Student: The target is a peptidase from Enterobacterales.

Target sequence: MPFRTVIKWLHRLTTLALLIMVIGFAWLNHQPNPRESDKLLRTYKISNSVWLYMTANDQGGATVPTIYRYYLSHALKGKDADIVQQLSTKSPVLEGTGSISEARINEKGEVAITYSGKVFSLHENVSDLRFTIKP

Starting nanobody sequence: QVQLVESGGGLVQAGGSLRLSCAASGFTHEPVAAAWYRQAPGKEREWVAAIIYDSSSTKYADSVKGRFTISRDNAKNTVYLQMNSLKPEDTAVYYCYVLSLRSYWGQGTQVTVSA

Here is the predicted structure of the unmutated complex.
Amino acid sequence: MPFRTVIKWLHRLTTLALLIMVIGFAWLNHQPNPRESDKLLRTYKISNSVWLYMTANDQGGATVPTIYRYYLSHALKGKDADIVQQLSTKSPVLEGTGSISEARINEKGEVAITYSGKVFSLHENVSDLRFTIKP
Amino acid sequence: QVQLVESGGGLVQAGGSLRLSCAASGFTHEPVAAAWYRQAPGKEREWVAAIIYDSSSTKYADSVKGRFTISRDNAKNTVYLQMNSLKPEDTAVYYCYVLSLRSYWGQGTQVTVSA
Repeated sequence: MPFRTVIKWLHRLTTLALLIMVIGFAWLNHQPNPRESDKLLRTYKISNSVWLYMTANDQGGATVPTIYRYYLSHALKGKDADIVQQLSTKSPVLEGTGSISEARINEKGEVAITYSGKVFSLHENVSDLRFTIKP
Repeated sequence: QVQLVESGGGLVQAGGSLRLSCAASGFTHEPVAAAWYRQAPGKEREWVAAIIYDSSSTKYADSVKGRFTISRDNAKNTVYLQMNSLKPEDTAVYYCYVLSLRSYWGQGTQVTVSA
């Protein structure tokens, strides 16, 4: 084969291989948000326009502990899966293994939440919410 | 950007009246509750009155019941505190509080009631 023809094929093959690696790398880095597969377990109406949504990880098996995430949001529309998709891009206000017994606006105009169980994380502005945590 | 602009404070003699206003703007979600708090020198901030928008329910601290009235103008996104029969012990910085998806606070307005 002439030298110029070999160089053209080496260049084409190298370019194709690099393009495939770039496409493959981009595809692998485009990972779905793990919370997109979470289940919507419960909703709490705080007011007509302020809602608390409870989700659980979809990794529920005998060996994987259930983690609950609680989101404060406006009323979300759609099927449960559509709601979970919308929540997956938001920061939850509370993550834990426990449950909420009460979520309402108290007489002082504050969001009051009564929670029982282990807490993994709370919203940074806890002073914006009145939490009562019971053992 | 959410903004709360308080006005209507000032100096008044005991027995007089003032009306505080809190103009709210920049909300992406409509407010669902509002309240007034006050802080006297050397004291902790205390709750004064609240209004829950969905039920139109109003609540007051015992020290101001019958003298103060909280109200709102939904069209103007403004919350009011009508303060009647003012006493020297009502002297404080009054703060507007508005709840939407999170809590917002105003900068405060001084109310001074002279004997």

Tutor: Every structure and binding outcome here is a computational prediction, with no assay behind it.

Student: Numbering sequentially along each chain, take glutamate in place of binder Ala50 with lysine in place of Arg102. Is that beneficial, detrimental or neutral?

Tutor: Strongly detrimental, by prediction. In the starting design, binder Ala50 in CDR2 rests against target Lys108, and binder Arg102 in CDR3 grazes target Asp128. The mutant has no reliable bound arrangement, and neither mutation can be blamed alone. The starting design remains the incumbent.

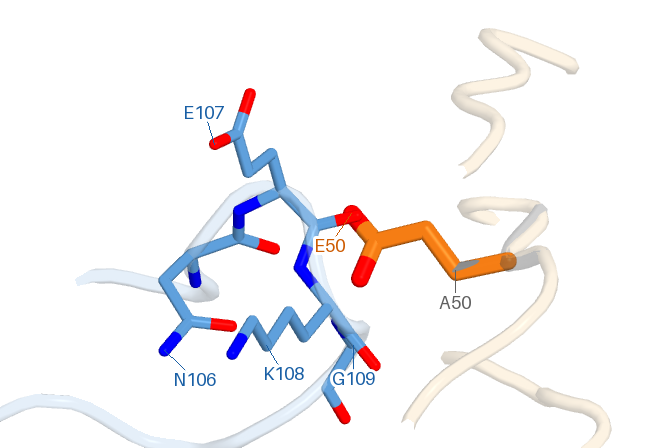
Glutamate (orange) in place of binder Ala50 (gray), overlaid on the earlier pose, with target Asn106 through Gly109 in blue. These views use one predicted model apiece and draw its polar contacts as dashes; some don't hold up in repeat predictions, and the text doesn't count them.

Student: Would leucine in place of Glu30 with aspartate in place of Ser103 make the binder worse or better?

Tutor: Far worse, as modelled. Binder Glu30 in CDR1 only brushes target Ser49, but binder Ser103 in CDR3 hydrogen-bonds to the backbone of target Asp128. Another carboxylate there could be repelled, though the mutant's placement is too uncertain to confirm that.

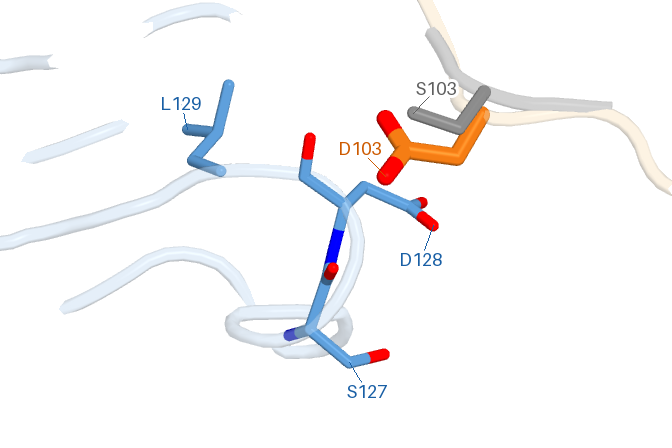
Aspartate in place of binder Ser103, overlaid on the earlier pose beside target Ser127, Asp128 and Leu129.

Student: Evaluate leucine in place of Ala50 with histidine in place of Asp54: better binder, worse or equivalent?

Tutor: A much worse predicted binder. In the incumbent's CDR2, Ala50 meets target Lys108, and Asp54 hydrogen-bonds to the backbone of target Asn48. Leucine may be too bulky, but with paired mutations and no trustworthy pose, that is a guess.

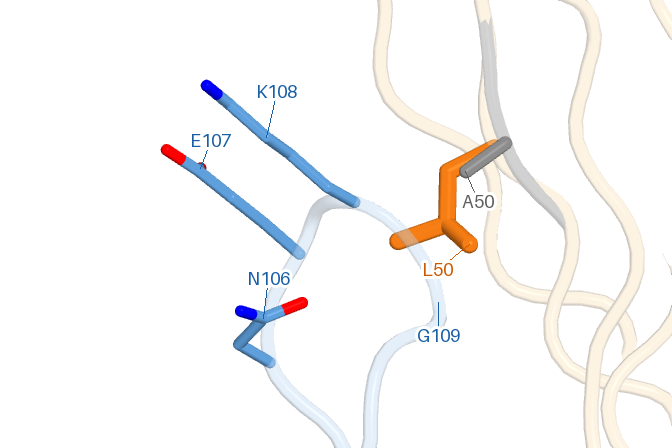
Leucine in place of binder Ala50, overlaid on the earlier pose near target Asn106 through Gly109.

Student: Does valine in place of binder Leu99 improve binding?

Tutor: Yes, predicted binding improves, and this mutant becomes the incumbent. The CDR3 leucine touches target Ile105 and Val111, while the shorter valine keeps only Val111. Binder Trp47 gains a hydrogen bond to the backbone of target Lys108, and binder Leu101 reaches target Leu72. Binder Tyr97 leaves target Gly109, losing a hydrogen bond, and meets target Glu110. The smaller side chain may let its neighbours settle differently.

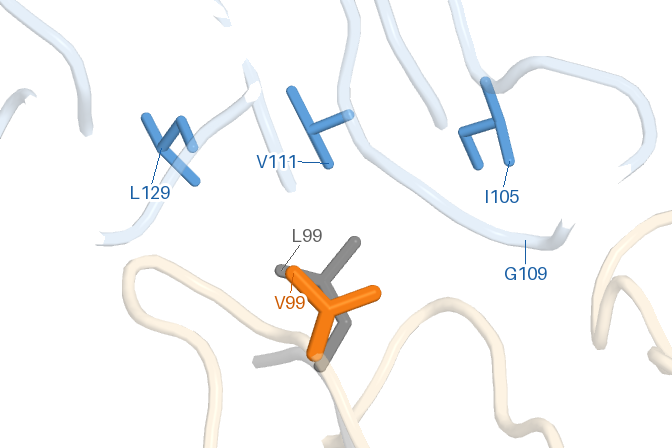
Valine in place of binder Leu99, with target Ile105, Gly109, Val111 and Leu129.

Student: Which label fits proline in place of binder Arg102: beneficial, detrimental or neutral?

Tutor: Detrimental, by a wide computed margin. In this incumbent, Arg102 forms a salt bridge with target Asp128, whereas proline makes no lasting contact. Other contacts go too, including the hydrogen bond from binder Trp47. Proline removes the positive charge and restricts the backbone, and either could matter.

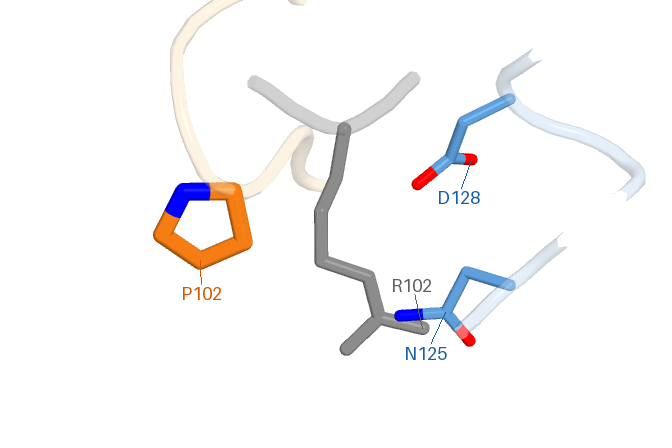
Proline in place of binder Arg102, with target Asn125 and Asp128.

Student: Hypothetically, would aspartate in place of Ala50 make the binder worse or better?

Tutor: Much worse, the prediction says, with no dependable complex. Binder Ala50 lies against target Lys108, so an acid might look attractive. But a nearby lysine does not guarantee a salt bridge, and this spot probably lacks the room or the water that a carboxylate needs.

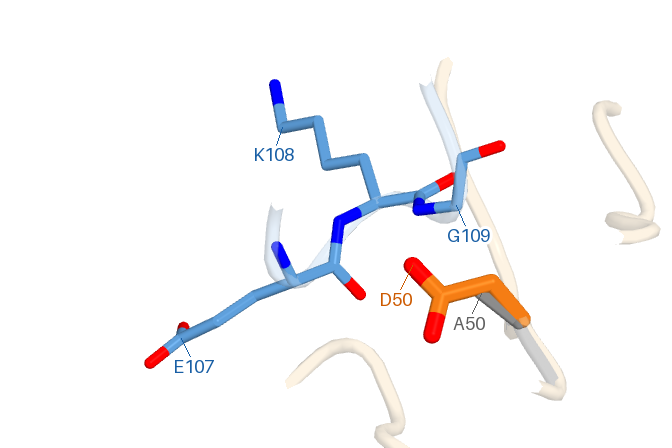
Aspartate in place of binder Ala50, overlaid on the earlier pose near target Glu107, Lys108 and Gly109.

Student: With leucine in place of Val32, is the binder better, worse or equivalent?

Tutor: Worse, as computed. Either residue at this CDR1 position contacts target Ser47, Val50 and Ile105. Binder Leu101 gains target His74, while binder Val99 loses target Val111. The longer side chain may shift the fit, but the contacts do not clearly explain the decline.

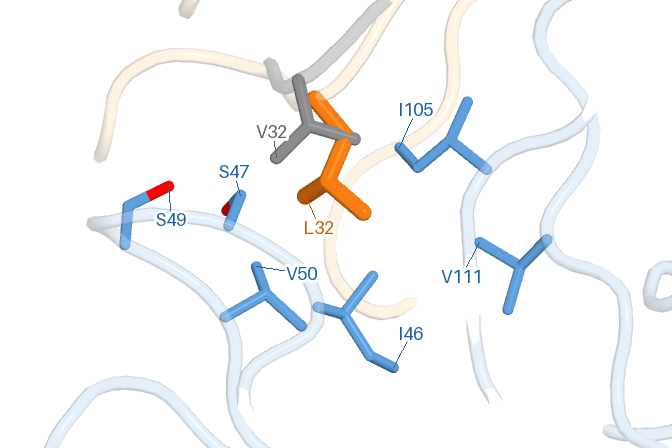
Leucine in place of binder Val32, with target residues including Ser47, Val50, Ile105 and Val111.

Student: Does aspartate in place of binder Ala35 improve binding?

Tutor: No, it makes predicted binding far worse. This CDR1 alanine only skims target Lys108, and the mutant cannot be placed with confidence. There is little contact to lose, so the likelier cost is burying a charge without a partner.

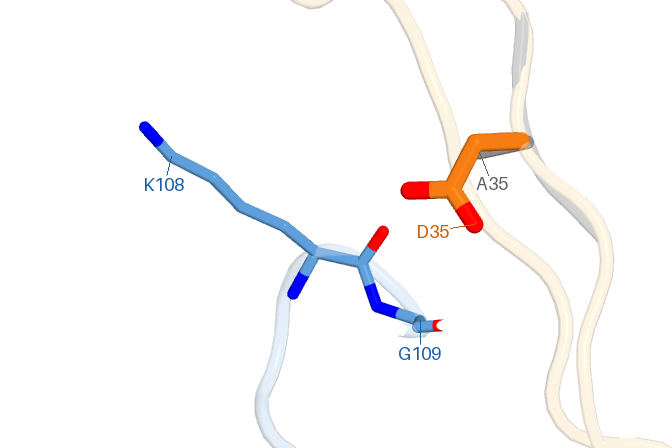
Aspartate in place of binder Ala35, overlaid on the earlier pose near target Lys108 and Gly109.

Student: Is serine in place of binder Ala33 beneficial, detrimental or neutral?

Tutor: Beneficial in the prediction, so it joins Val99 in the incumbent. The CDR1 alanine sits against target Gly109. Serine keeps that contact and adds a hydrogen bond to the glycine's backbone, plausibly helping because a hydroxyl adds so little bulk. Binder Leu101 again gains target His74 and binder Val99 loses target Val111, so that exchange alone does not decide an outcome.

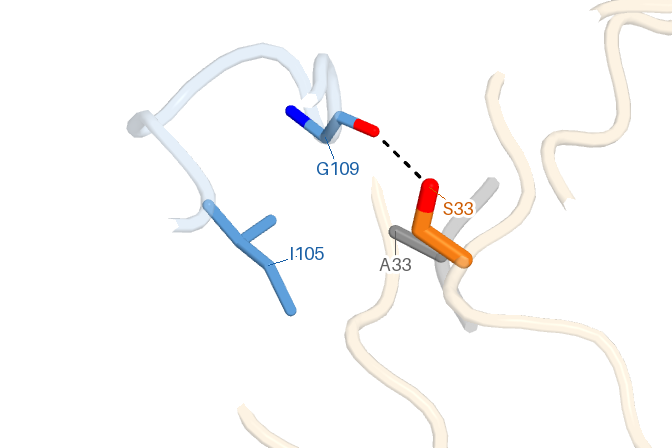
Serine in place of binder Ala33, with target Ile105 and Gly109.

Student: Would leucine in place of Ala35 with arginine in place of Tyr97 leave the binder worse or better?

Tutor: Better, as modelled, and both are carried forward. Binder Tyr97 in CDR3 hardly reaches target Glu110 and Asp128. Arginine, long and positively charged, forms a salt bridge with the former and a hydrogen bond to the latter's backbone. Binder Leu35 only brushes target Lys108 through Glu110. Close contact with target Gly109 and Lys108 also shifts from binder Ser33 and Ala50 to binder Ile52 and Lys59. Arginine offers the more visible explanation, but no mutant separates the two.

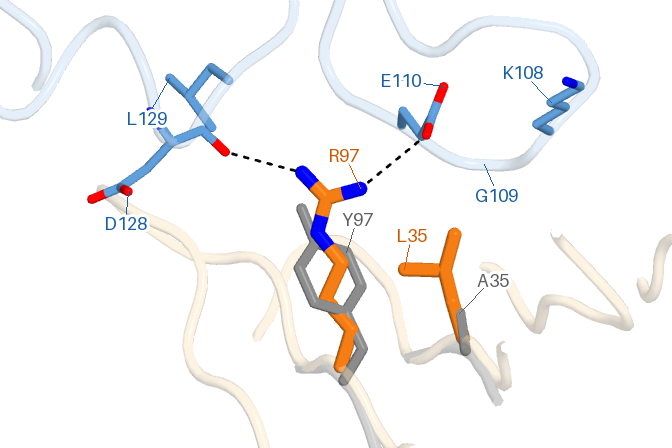
Arginine in place of binder Tyr97 and leucine in place of Ala35, with target residues including Lys108, Glu110 and Asp128.

Student: Evaluate phenylalanine in place of both Leu35 and Ser100: better binder, worse or equivalent?

Tutor: A far worse binder, by prediction. Binder Leu35 lightly touches the target around Gly109, and binder Ser100 in CDR3 grazes target Val50 and His74. Either rigid ring might crowd the interface, but no credible pose emerges to show which.

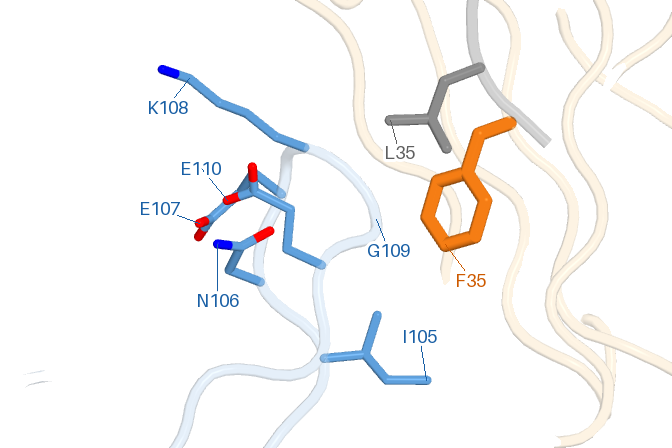
Phenylalanine in place of binder Leu35, with target Ile105 through Glu110.

Student: Does valine in place of binder Leu35 with asparagine in place of Ser103 improve binding?

Tutor: No, expected binding is much worse, and the mutant's position on the target is unresolved. Binder Leu35 has only light contacts, while Ser103 fits against target Asp128 and bonds to its backbone. Both mutants that replace this serine fare badly, suggesting that its small hydroxyl matters, though each carries a second mutation.

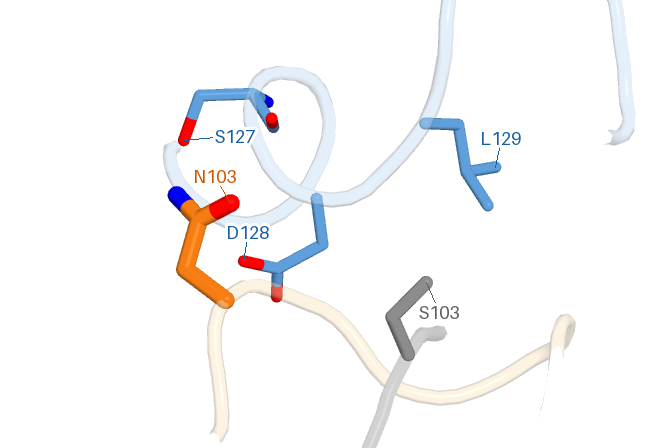
Asparagine in place of binder Ser103, overlaid on the earlier pose beside target Ser127, Asp128 and Leu129.

Student: Choose a label for glycine in place of binder Ala50: beneficial, detrimental or neutral.

Tutor: Neutral, as computed, so the incumbent keeps alanine. Here Ala50 only skims target Lys108 and Gly109, and glycine still brushes Lys108. Binder Ser33 and Leu35 close in on target Gly109, while binder Lys59 loses target Lys108. Position 50 seems to need smallness more than any particular contact.

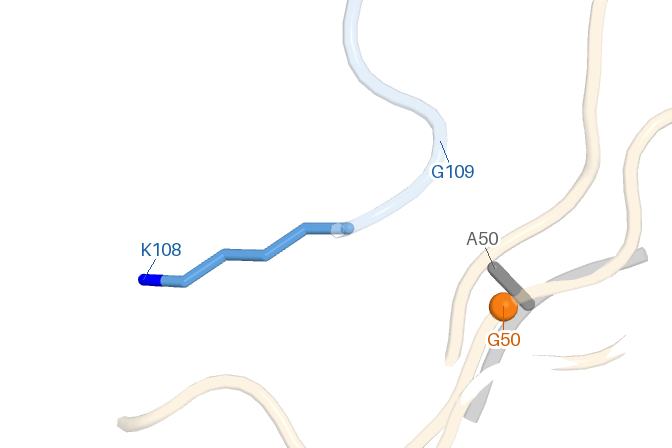
Glycine in place of binder Ala50, with target Lys108 and Gly109.

Student: Would glycine in place of Asp54 make the binder worse or better?

Tutor: Neither, according to the prediction, and the incumbent stands. Binder Asp54 touches target Ser47 and hydrogen-bonds to the side chain and backbone of target Asn48. Glycine retains none of that. Perhaps those bonds only repay the cost of taking the aspartate out of water.

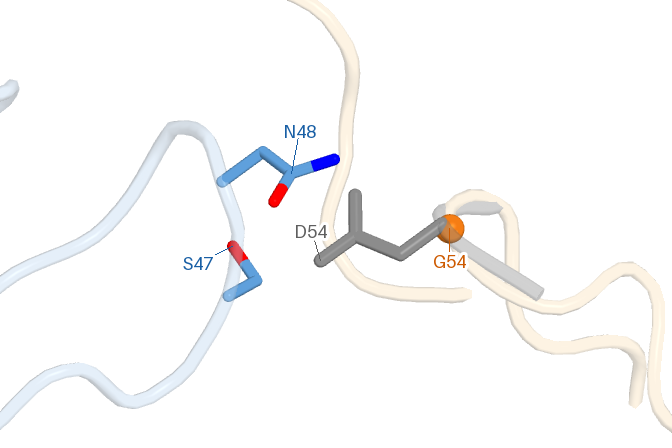
Glycine in place of binder Asp54, with target Ser47 and Asn48.

Student: Does valine in place of Leu101 give a better, worse or equivalent binder?

Tutor: An equivalent one, as modelled, so leucine stays. This CDR3 residue lies across target Val50, Leu72, Ser73 and His74. Valine gives up Leu72, and binder Arg102 sits less snugly on target Asp128. A smaller hydrophobic side chain apparently covers enough of the patch.

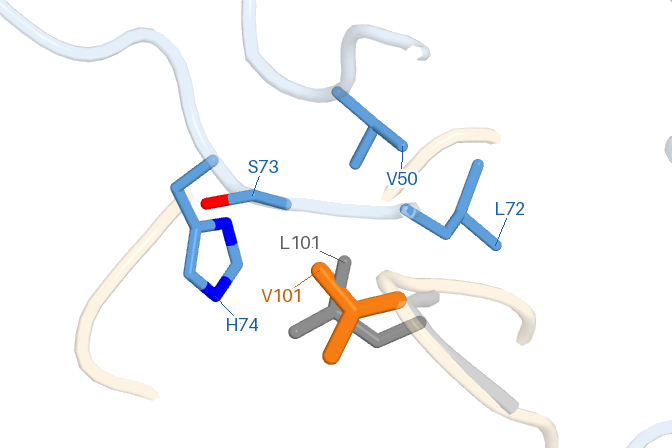
Valine in place of binder Leu101, with target Val50, Leu72, Ser73 and His74.

Student: Does alanine in place of binder Val32 with tyrosine in place of Asp54 improve binding?

Tutor: No, it is predicted to be roughly neutral, and neither is kept. Binder Val32 nestles among target Ser47, Val50, Ile105 and Val111, which alanine scarcely reaches. Tyrosine trades the aspartate's contacts with target Ser47 and Asn48 for target Ile105. Its ring may make up for lost hydrophobic contact, though that compensation is an inference.

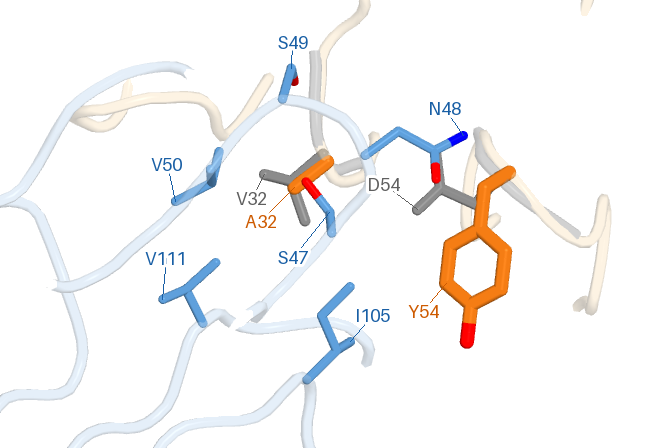
Alanine in place of binder Val32 and tyrosine in place of Asp54, with target residues including Ser47, Asn48, Val50 and Ile105.

Student: Which design comes out best overall?

Tutor: The incumbent carrying Ser33, Leu35, Arg97 and Val99. Its predicted binding is far better than the starting design's, and its interface is modelled with confidence.

Final sequence: QVQLVESGGGLVQAGGSLRLSCAASGFTHEPVSALWYRQAPGKEREWVAAIIYDSSSTKYADSVKGRFTISRDNAKNTVYLQMNSLKPEDTAVYYCRVVSLRSYWGQGTQVTVSA

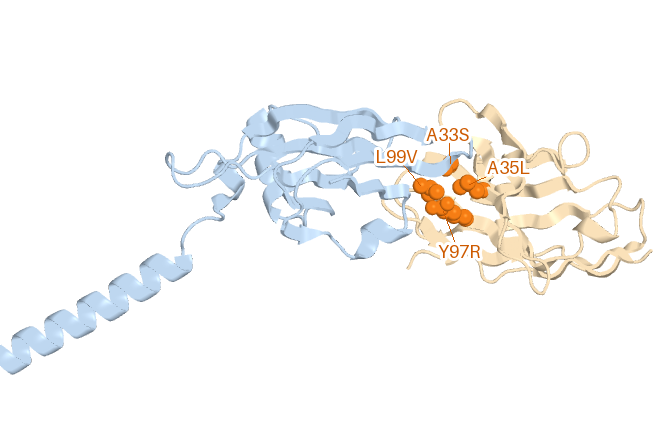
The whole final complex, with the target pale blue, the binder pale orange and the side chains that differ from the start as orange spheres.

Student: What does this target want from a binder?

Tutor: The predictions favor positive charge facing its acids: binder Arg102 at target Asp128 and, introduced alongside Leu35, binder Arg97 at target Glu110. They also favor hydrogen bonds to the target's backbone, from binder Ser33, Trp47 and Ser103 to target Gly109, Lys108 and Asp128 respectively.

Modest hydrophobic side chains suit the surface around target Val50, Ile105 and Val111. Valine does better than leucine at binder positions 32 and 99, and either serves at 101. Binder position 50 is best kept tiny, while 54 can lose its side chain.

On the binder, the predictions argue against aspartate at 35 or 50 and proline at 102. Less certainly, since the mutations come in pairs, they also discourage replacing Ser103 or putting aromatic rings at 35 and 100.